Mutations in an antibody Fv directed at a Helicobacter DUF2018 family protein

A largely helical surface that mixes nonpolar side chains with amides and charges poses two problems for a binder: covering the hydrocarbon closely, and leaving the polar groups with either water or a partner. The site examined here, on a DUF2018 family protein from Helicobacter, was of this kind.

Target sequence: MDIFFEGTPLDKWKEIILNASPTLVGLELEALLERVAVYEALLEAQNIDIESAFKQYYFDEANKEILSAAKNNLAIDSMAKILGNYE

Starting Fv: VH: EVQLVQSGAEVKKPGSSVKVSCKASGYGFRVSSISWVRQAPGQGLEWMGEIIIIIDMAYYAQKFQGRVTITADESTSTAYMELSSLRSEDTAVYYCARGILSIDHIHYWGQGTLVTVSS VL: NFMLTQPHSVSESPGKTVTISCTRSSGSIRSGFVQWYQQRPGSAPTTVIYRYSERPSGVPDRFSGSIDSSSNSASLTISGLKTEDEADYYCQSLDLINRHWVFGGGTKLTVL

In silico complex, binder last:
């Protein structure tokens, strides 16, 4: 079991979010909310039932590996923005 | 002005190991990725692996899994690639390539290190 | 696990335009971005295109990159060919699941 000595990019991202500058973290969190809001607006414009589509994707076992990889890749990009662009 | 300077050419015997260094200059080593790519004489580019420095995680091509180790030292802004159990087909120029995560995905290349494996 | 296929060689006259293709064998070409590298004989590669179509600073605007989803391919287009463009060109993409690089086999461009 590897809790504090090794982890996924998402685990490291959580550590950075909790310990980095509140200003830098705030900018990144707002950017994430803005992206989600834009994506939902685009999906609603296509008459997609967002909650139903989310559940179908999220609970489909075929998507588990893909979603895990996507979260880790987003975490890497987010960490680079917090540390590279504002430090 | 992002520069990558690699260690010098090496001649090795079969069965030995080689460790090539790649020293980076400029800002942002910690938020860099460093990939290692080799090129045998007259052949194309072959990806070996990559390290994501901020999280200290390395990813390896399946062909090299178990023979290659990629590491980085933030204090010297230097990445390393060690290839063990050398064979004659490992004779190649070894390149490092640096990317800055999230924004550019652009890669800057080192000058290359010739590794010759001969008896 | 996918492959990128490039033509082995292309040739064209100075001042003309050439296009080098890079076809992905499985999964979408839109997954993982596409980079293009130029390698002159005896030299290290240099990046001429990243993220499908972006040019690094210092790369002339006669180099352009594109994708075509119907053929599942990326293309490097070089207009106004110069003799200095004679080089090997490699496409590269990322396997986002495993975070592995995949290179095309390379294309030798000859400027006659």
């Amino acid at each position: 079991m590897d809790i504090f000595f090794e982890g996924t990019p998402l685990d490291k991202w959580k550590e950075i979010i909790l310990n980095a500058s509140p200003t830098l973290v705030g900018l990144e969190l707002e950017a994430l909310l803005e992206r989600v809001a834009v994506y939902e607006a685009l999906l609603e414009a296509q008459n997609i039932d967002i909650e139903s589509a989310f559940k179908q994707y999220y609970f489909d076992e075929a998507n588990k590996e893909i979603l895990s990889a996507a979260k880790n890749n987003l975490a890497i990009d987010s960490m680079a923005k917090i540390l590279g662009n504002y430090e | 002005e992002v520069q990558l300077v690699q260690s010098g050419a090496e001649v090795k015997k079969p069965g030995s190991s080689v460790k090539v260094s790649c020293k980076a200059s400029g800002y942002g080593f910690r938020v860099s990725s460093i990939s290692w790519v080799r090129q045998a004489p007259g052949q194309g580019l072959e990806w070996m692996g990559e390290i994501i420095i901020i999280i200290d995680m390395a990813y390896y091509a399946q062909k090299f899994q178990g023979r290659v180790t990629i590491t980085a030292d933030e204090s010297t802004s230097t990445a390393y690639m060690e290839l063990s159990s050398l064979r004659s087909e490992d004779t190649a120029v070894y390149y490092c390539a640096r990317g800055i995560l999230s924004i550019d995905h652009i890669h800057y290349w080192g000058q290359g290190t010739l590794v010759t494996v001969s008896s | 696990n996918f492959m990128l296929t490039q033509p082995h060689s292309v040739s064209e006259s100075p001042g003309k335009t050439v296009t080098i293709s890079c076809t992905r064998s499985s999964g979408s070409i839109r997954s993982g971005f596409v980079q293009w590298y130029q390698q002159r004989p005896g030299s290290a590669p240099t990046t001429v295109i990243y993220r499908y179509s972006e040019r690094p600073s210092g790369v002339p605007d006669r180099f352009s990159g594109s994708i075509d989803s119907s053929s599942n391919s990326a293309s490097l287009t070089i207009s106004g060919l110069k003799t200095e463009d004679e080089a090997d060109y490699y496409c590269q993409s990322l396997d986002l699941i495993n975070r592995h690089w995949v290179f095309g086999g390379g294309t030798k461009l000859t400027v006659l």

All structures and binding outcomes below came from computation, with no experimental measurement behind them. Binder residues carry the prefix H: or L: for the heavy or light chain, and target residues carry none. Numbering is sequential along each chain, rather than by an antibody scheme. Each candidate was made from, and compared with, the best design so far, called the template.

In the starting model, H:I55 of CDR-H2 lay against P9, K12, I76 and M79, with H:M57 also on P9. H:I54 and the CDR-H1 residue H:V31 met L83, and H:L101 of CDR-H3 covered A80. In CDR-L3, L:I97 rested on E65 and I66, while L:R99 leaned on I76 and hydrogen-bonded to N73. L:L96 made a backbone hydrogen bond to the same asparagine.

The verdict on H:I52->Q + H:I55->V + H:I103->N was much worse predicted binding. In the template, H:I52 of CDR-H2 had grazed I76, H:I55 had spanned P9, K12, I76 and M79, and H:I103 of CDR-H3 had lacked a steady partner. The candidate could not be placed reliably on the target. Shortening one nonpolar side chain and making a nearby one polar may have weakened the patch around I76, but no single mutation could be blamed. The starting design remained the template.

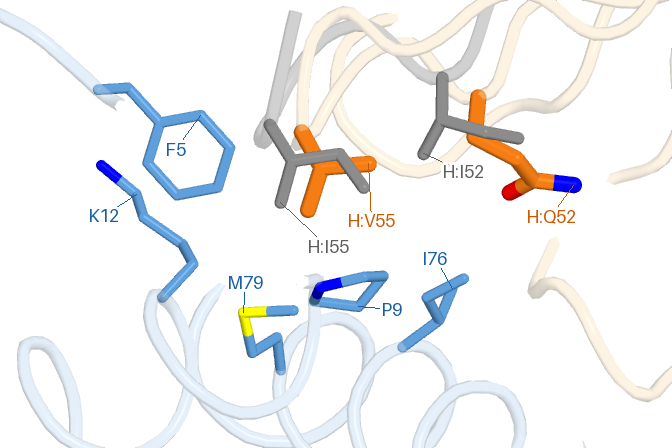
H:I55->V and H:I52->Q near P9, K12, I76 and M79, with old side chains gray, new ones orange and target residues blue. Throughout, dashed lines are the polar contacts of just the one model drawn; only those that persist from model to model count as bonds in the text.

For H:I54->F + H:S102->G, the binding outlook was likely positive. Where isoleucine had reached only L83, H:F54 lay across I76, M79, A80 and L83. In CDR-H3, H:S102 had brushed D77, A80 and K81, and glycine kept faint contact with A80 and K81. A broad aromatic ring covering more of a nonpolar helix face offered a plausible explanation, although the glycine may also have contributed. Both mutations were carried forward.

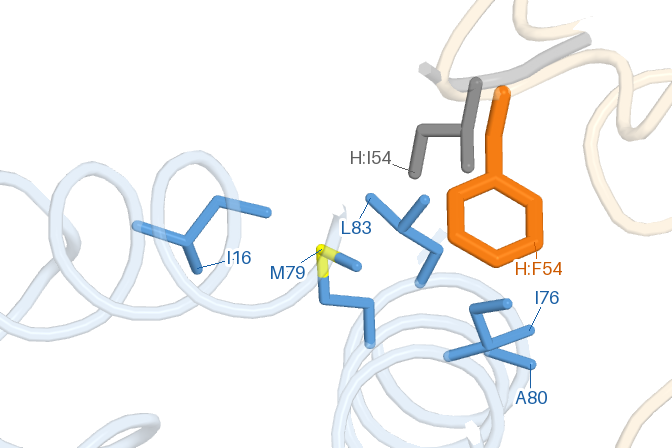
H:I54->F with target residues I16, I76, M79, A80 and L83.

H:I103->E + L:F33->Y + L:N98->R seemed to help binding in the predictions. These positions, in CDR-H3, CDR-L1 and CDR-L3 respectively, made no persistent contact with the target before or after mutation. Elsewhere, L:I97 gained a contact with A69. An indirect effect on loop position or electrostatics was possible, but the contacts did not establish a cause. This candidate became the template.

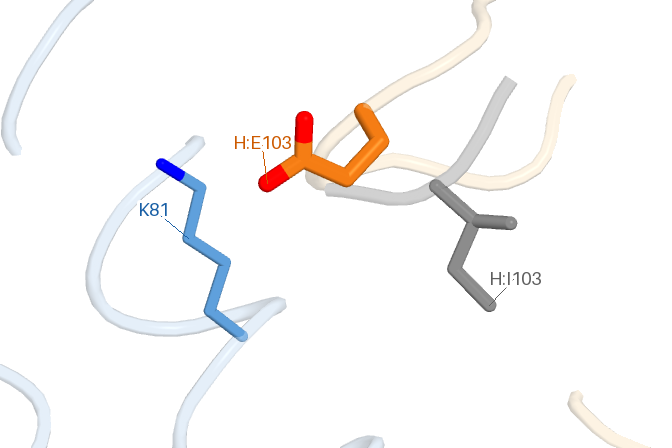
H:I103->E and target residue K81, with the old binder laid onto the new pose.

The H:H105->N + L:Y33->F candidate was predicted to be about as good a binder as the template. H:H105 of CDR-H3 had only skimmed D77, and asparagine found no regular partner. Neither ring at L:33 engaged the target, and L:I97 lost its contact with I66. The histidine and the tyrosine hydroxyl thus appeared dispensable, at least when removed together. The template was kept.

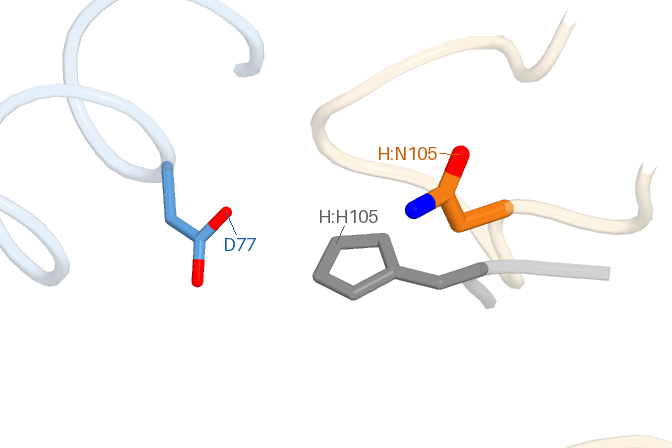
H:H105->N with target residue D77.

The H:I55->Q + L:R99->Q candidate was expected to bind far less tightly than the template. In that template, H:I55 had contacted K12 and M79, and L:R99 had bonded to N73 while lying against I76. No dependable arrangement of the new complex emerged. Glutamine probably replaced neither the hydrocarbon surface of isoleucine nor the reach of arginine, though the two effects could not be separated. Neither mutation was retained.

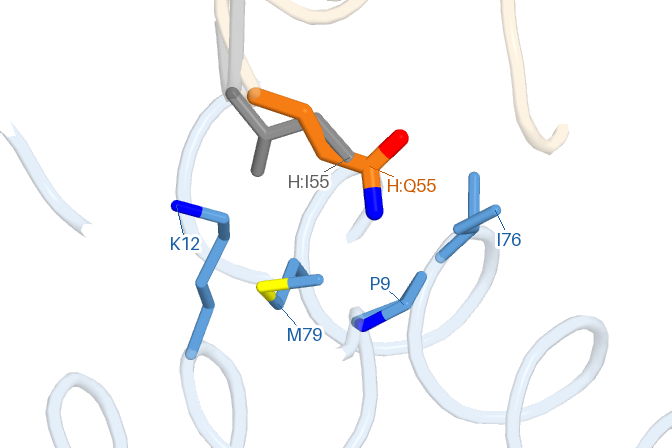
H:I55->Q near P9, K12, I76 and M79, with the candidate laid onto the earlier design's pose.

Upon H:F54->V + H:M57->A + H:G102->Q, the complex was predicted to form much less readily. H:V54 kept L83 but gave up the ring's contacts with I76, M79 and A80, and H:A57 lost the methionine's hold on P9 and K12. There were gains as well: H:Q102 settled against A80 and K81 and hydrogen-bonded to the A80 backbone, where glycine had made only glancing contact, and H:L101 picked up A80. These apparently failed to offset the nonpolar surface stripped from CDR-H2, and the candidate was dropped.

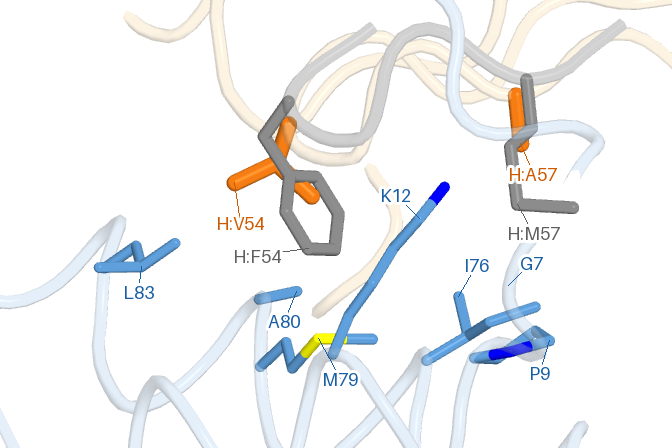
H:F54->V and H:M57->A with P9, K12, I76, M79, A80 and L83.

In short, H:E103->G + H:H105->N brought little or no change in predicted binding. Neither glutamate nor glycine at H:103 engaged the target steadily, the faint contact between H:105 and D77 again disappeared, and L:I97 lost A69. The result suggested that the acidic side chain introduced earlier was not essential. The template stayed as it was.

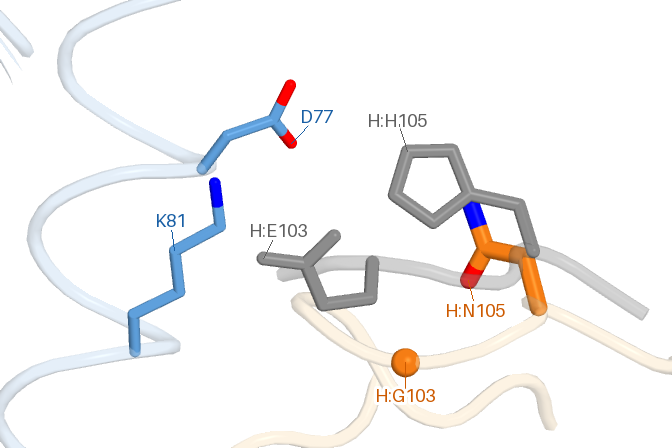
H:H105->N and H:E103->G with target residues D77 and K81.

The computed binding outlook for H:I55->L was positive. Isoleucine in the template had contacted K12 and M79, whereas leucine also reached P9 and I76, recovering the span seen in the starting model. Meanwhile H:F54 relinquished I76 and H:M57 relinquished K12. Because the two side chains are isomers of similar hydrophobicity, the gain probably came from shape, with a branch farther from the backbone fitting this spot better. The mutation entered the template.

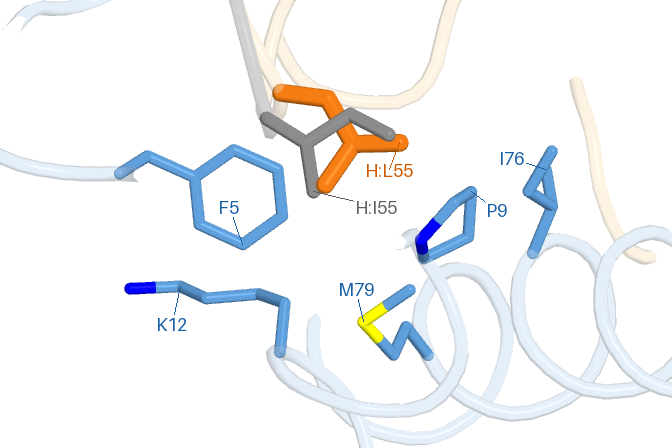
H:I55->L among F5, P9, K12, I76 and M79.

H:G28->I + H:L101->P + L:I97->D appeared to hurt modelled binding severely. Position H:28, in CDR-H1, stayed clear of the target. H:L101 had sat against I76, but proline merely skirted I76, D77 and A80. L:I97 had covered E65, I66 and A69, but aspartate only brushed I66 and A69. H:V31 also lost A80. Weaker nonpolar contact in two loops was a likely cause, perhaps aggravated by a carboxylate near E65 or by proline's constraint on the backbone. None of the mutations was kept.

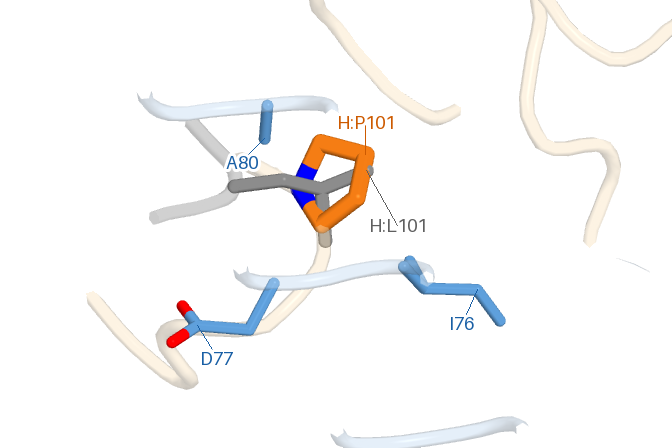
H:L101->P with target residues I76, D77 and A80.

The H:L55->H candidate was computed to be a far worse binder than the template. Histidine preserved the leucine's contacts with P9 and K12 but lost I76 and M79. Although H:F54 regained I76, H:M57 lost P9 and L:I97 lost A69. A flat, polar imidazole seemed poorly suited to bridging the two helical segments as leucine had, and leucine was retained.

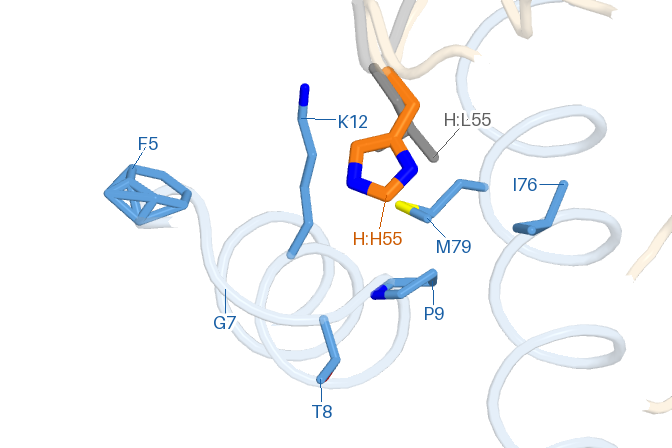
H:L55->H in the region of F5, P9, K12, I76 and M79.

With L:R99->S, the Fv was expected to hold the target much less tightly than the template did. Arginine had hydrogen-bonded to N73 and lain along I76, while serine scarcely reached N73. The backbone bond from L:L96 to N73 vanished too, as did the contact of L:I97 with A69, although L:L96 gained I66. The arginine therefore seemed both to engage the target and to help position CDR-L3. The template was unchanged.

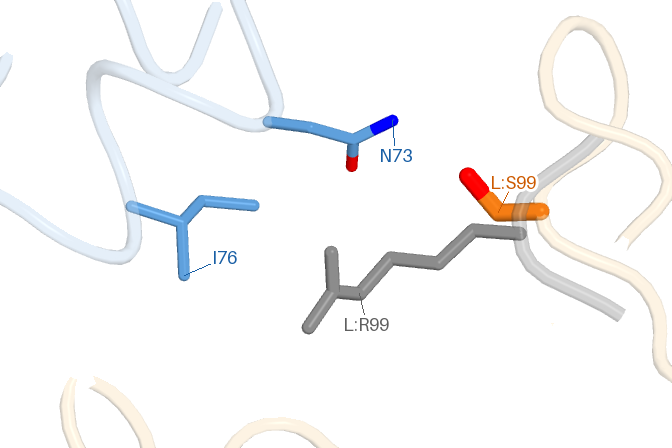
L:R99->S with target residues N73 and I76.

Upon H:G28->K + L:L96->R, modelled complex formation became far less favorable. H:K28 made hydrogen bonds to the backbone of G84 and E87, where glycine had made no stable contact. L:R96 preserved the backbone bond to N73, and H:V31 gained G84. The contacts did not explain the decline. A cost of bringing new positive charges to the interface was conceivable, but neither mutation was tested alone. Both were discarded.

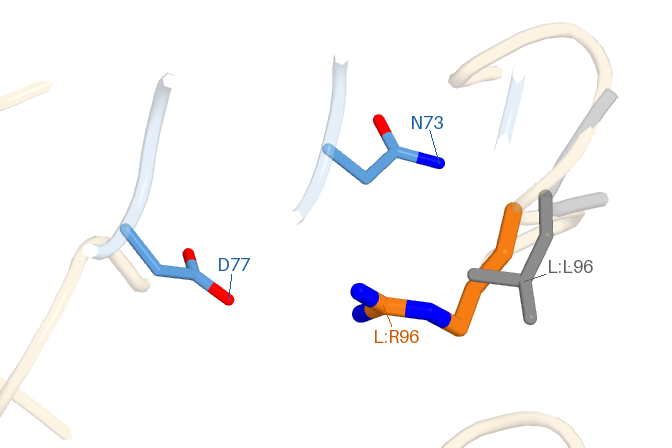
L:L96->R with target residues N73 and D77.

The prediction for H:G28->Y was worse binding. Glycine had stood apart from the target, and tyrosine achieved only a marginal contact with L83, while H:M57 gained T8. No lost contact accounted for the result. Glycine may have allowed a CDR-H1 conformation that larger residues disfavored, an idea consistent with the isoleucine and lysine candidates but not proved by them. It remained in the template.

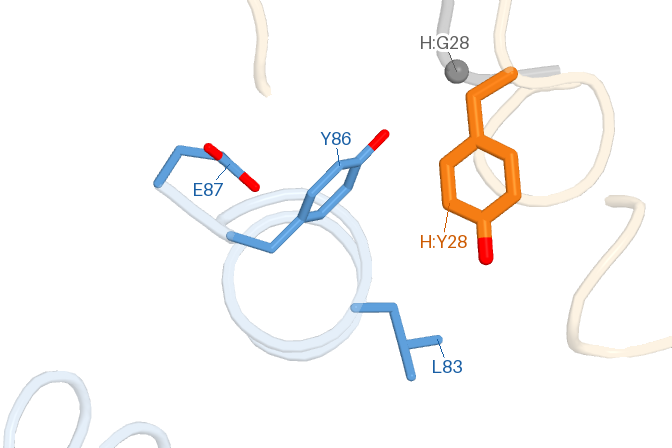
H:G28->Y with target residues L83, Y86 and E87.

For H:D56->V + L:R99->S, the predicted binding outlook was negative. H:V56 in CDR-H2 reached F4, whereas aspartate had had no consistent partner. Serine again forfeited the arginine's contacts with N73 and I76. L:L96 lost its bond to N73 while gaining I66, A69 and A70, and L:I97 lost A69. The decline was smaller than with L:R99->S alone, suggesting partial compensation by the valine, possibly through its nonpolar contact with F4. The candidate was not adopted.

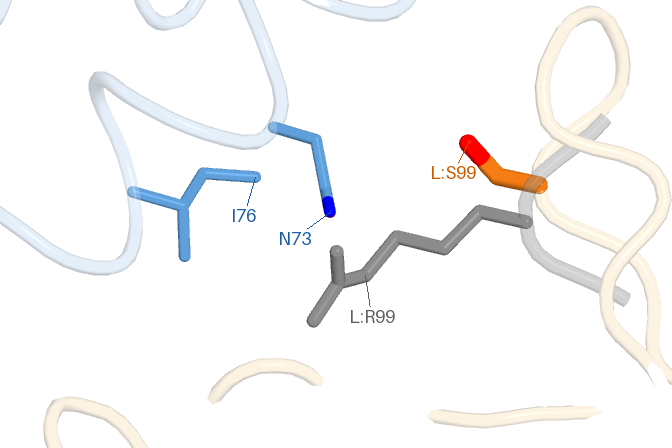
The L:R99->S mutation of this pair, shown with N73 and I76.

H:L101->F + L:R99->K seemed, by computation, to harm binding greatly. H:F101 kept the leucine's contact with I76 and added A80, which H:V31 lost. L:K99 still lay against I76 but no longer hydrogen-bonded to N73. Lysine preserves arginine's charge without its planar array of donors, so the missing bond was a plausible cause, although crowding by the phenylalanine could not be excluded. Neither mutation was carried forward.

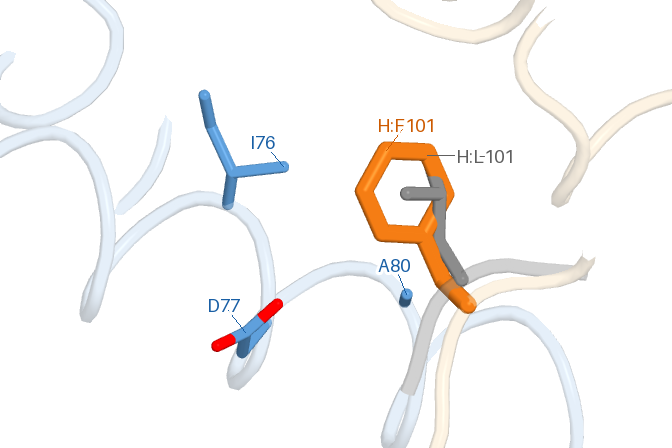
H:L101->F with target residues I76, D77 and A80.

The best design overall carried H:I54->F + H:I55->L + H:S102->G + H:I103->E + L:F33->Y + L:N98->R. It was predicted to bind far better than the starting Fv, with moderate confidence in the modelled interface.

Final Fv: VH: EVQLVQSGAEVKKPGSSVKVSCKASGYGFRVSSISWVRQAPGQGLEWMGEIIIFLDMAYYAQKFQGRVTITADESTSTAYMELSSLRSEDTAVYYCARGILGEDHIHYWGQGTLVTVSS VL: NFMLTQPHSVSESPGKTVTISCTRSSGSIRSGYVQWYQQRPGSAPTTVIYRYSERPSGVPDRFSGSIDSSSNSASLTISGLKTEDEADYYCQSLDLIRRHWVFGGGTKLTVL

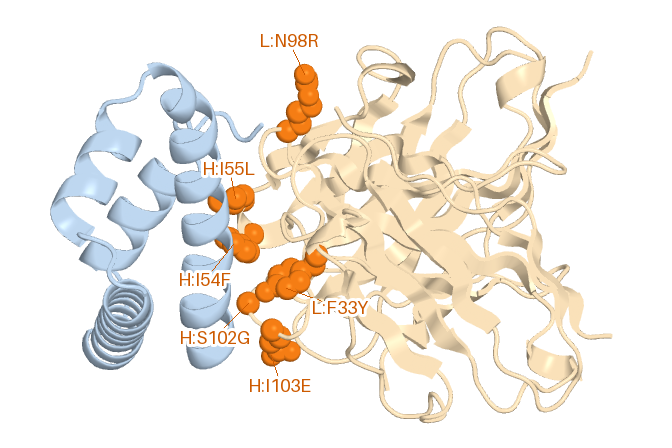
The whole final complex, with the target pale blue, the binder pale orange and the side chains that differ from the start as orange spheres.

Taken together, the predictions favored nonpolar coverage of P9, I76, M79, A80 and L83, combined with hydrogen bonds to N73. The clearest preferences, each supported by a single mutation, were for leucine at H:55, spanning P9, K12, I76 and M79, and arginine at L:99, engaging N73 and I76 beside the L:L96 backbone bond. Combined mutations pointed less directly to an aromatic ring at H:54, methionine at H:57, and aliphatic side chains at H:101 and L:97. H:V31 and H:I52 completed the nonpolar surface, and glycine remained preferred at H:28, while H:103, H:105 and L:33 tolerated some variation. The predictions disfavored polar residues at H:55, replacement of L:R99, and candidates that trimmed the nonpolar side chains of CDR-H2 or put a charge at L:96 or L:97. New hydrogen bonds to the target backbone from A80 onward did not rescue the candidates that made them.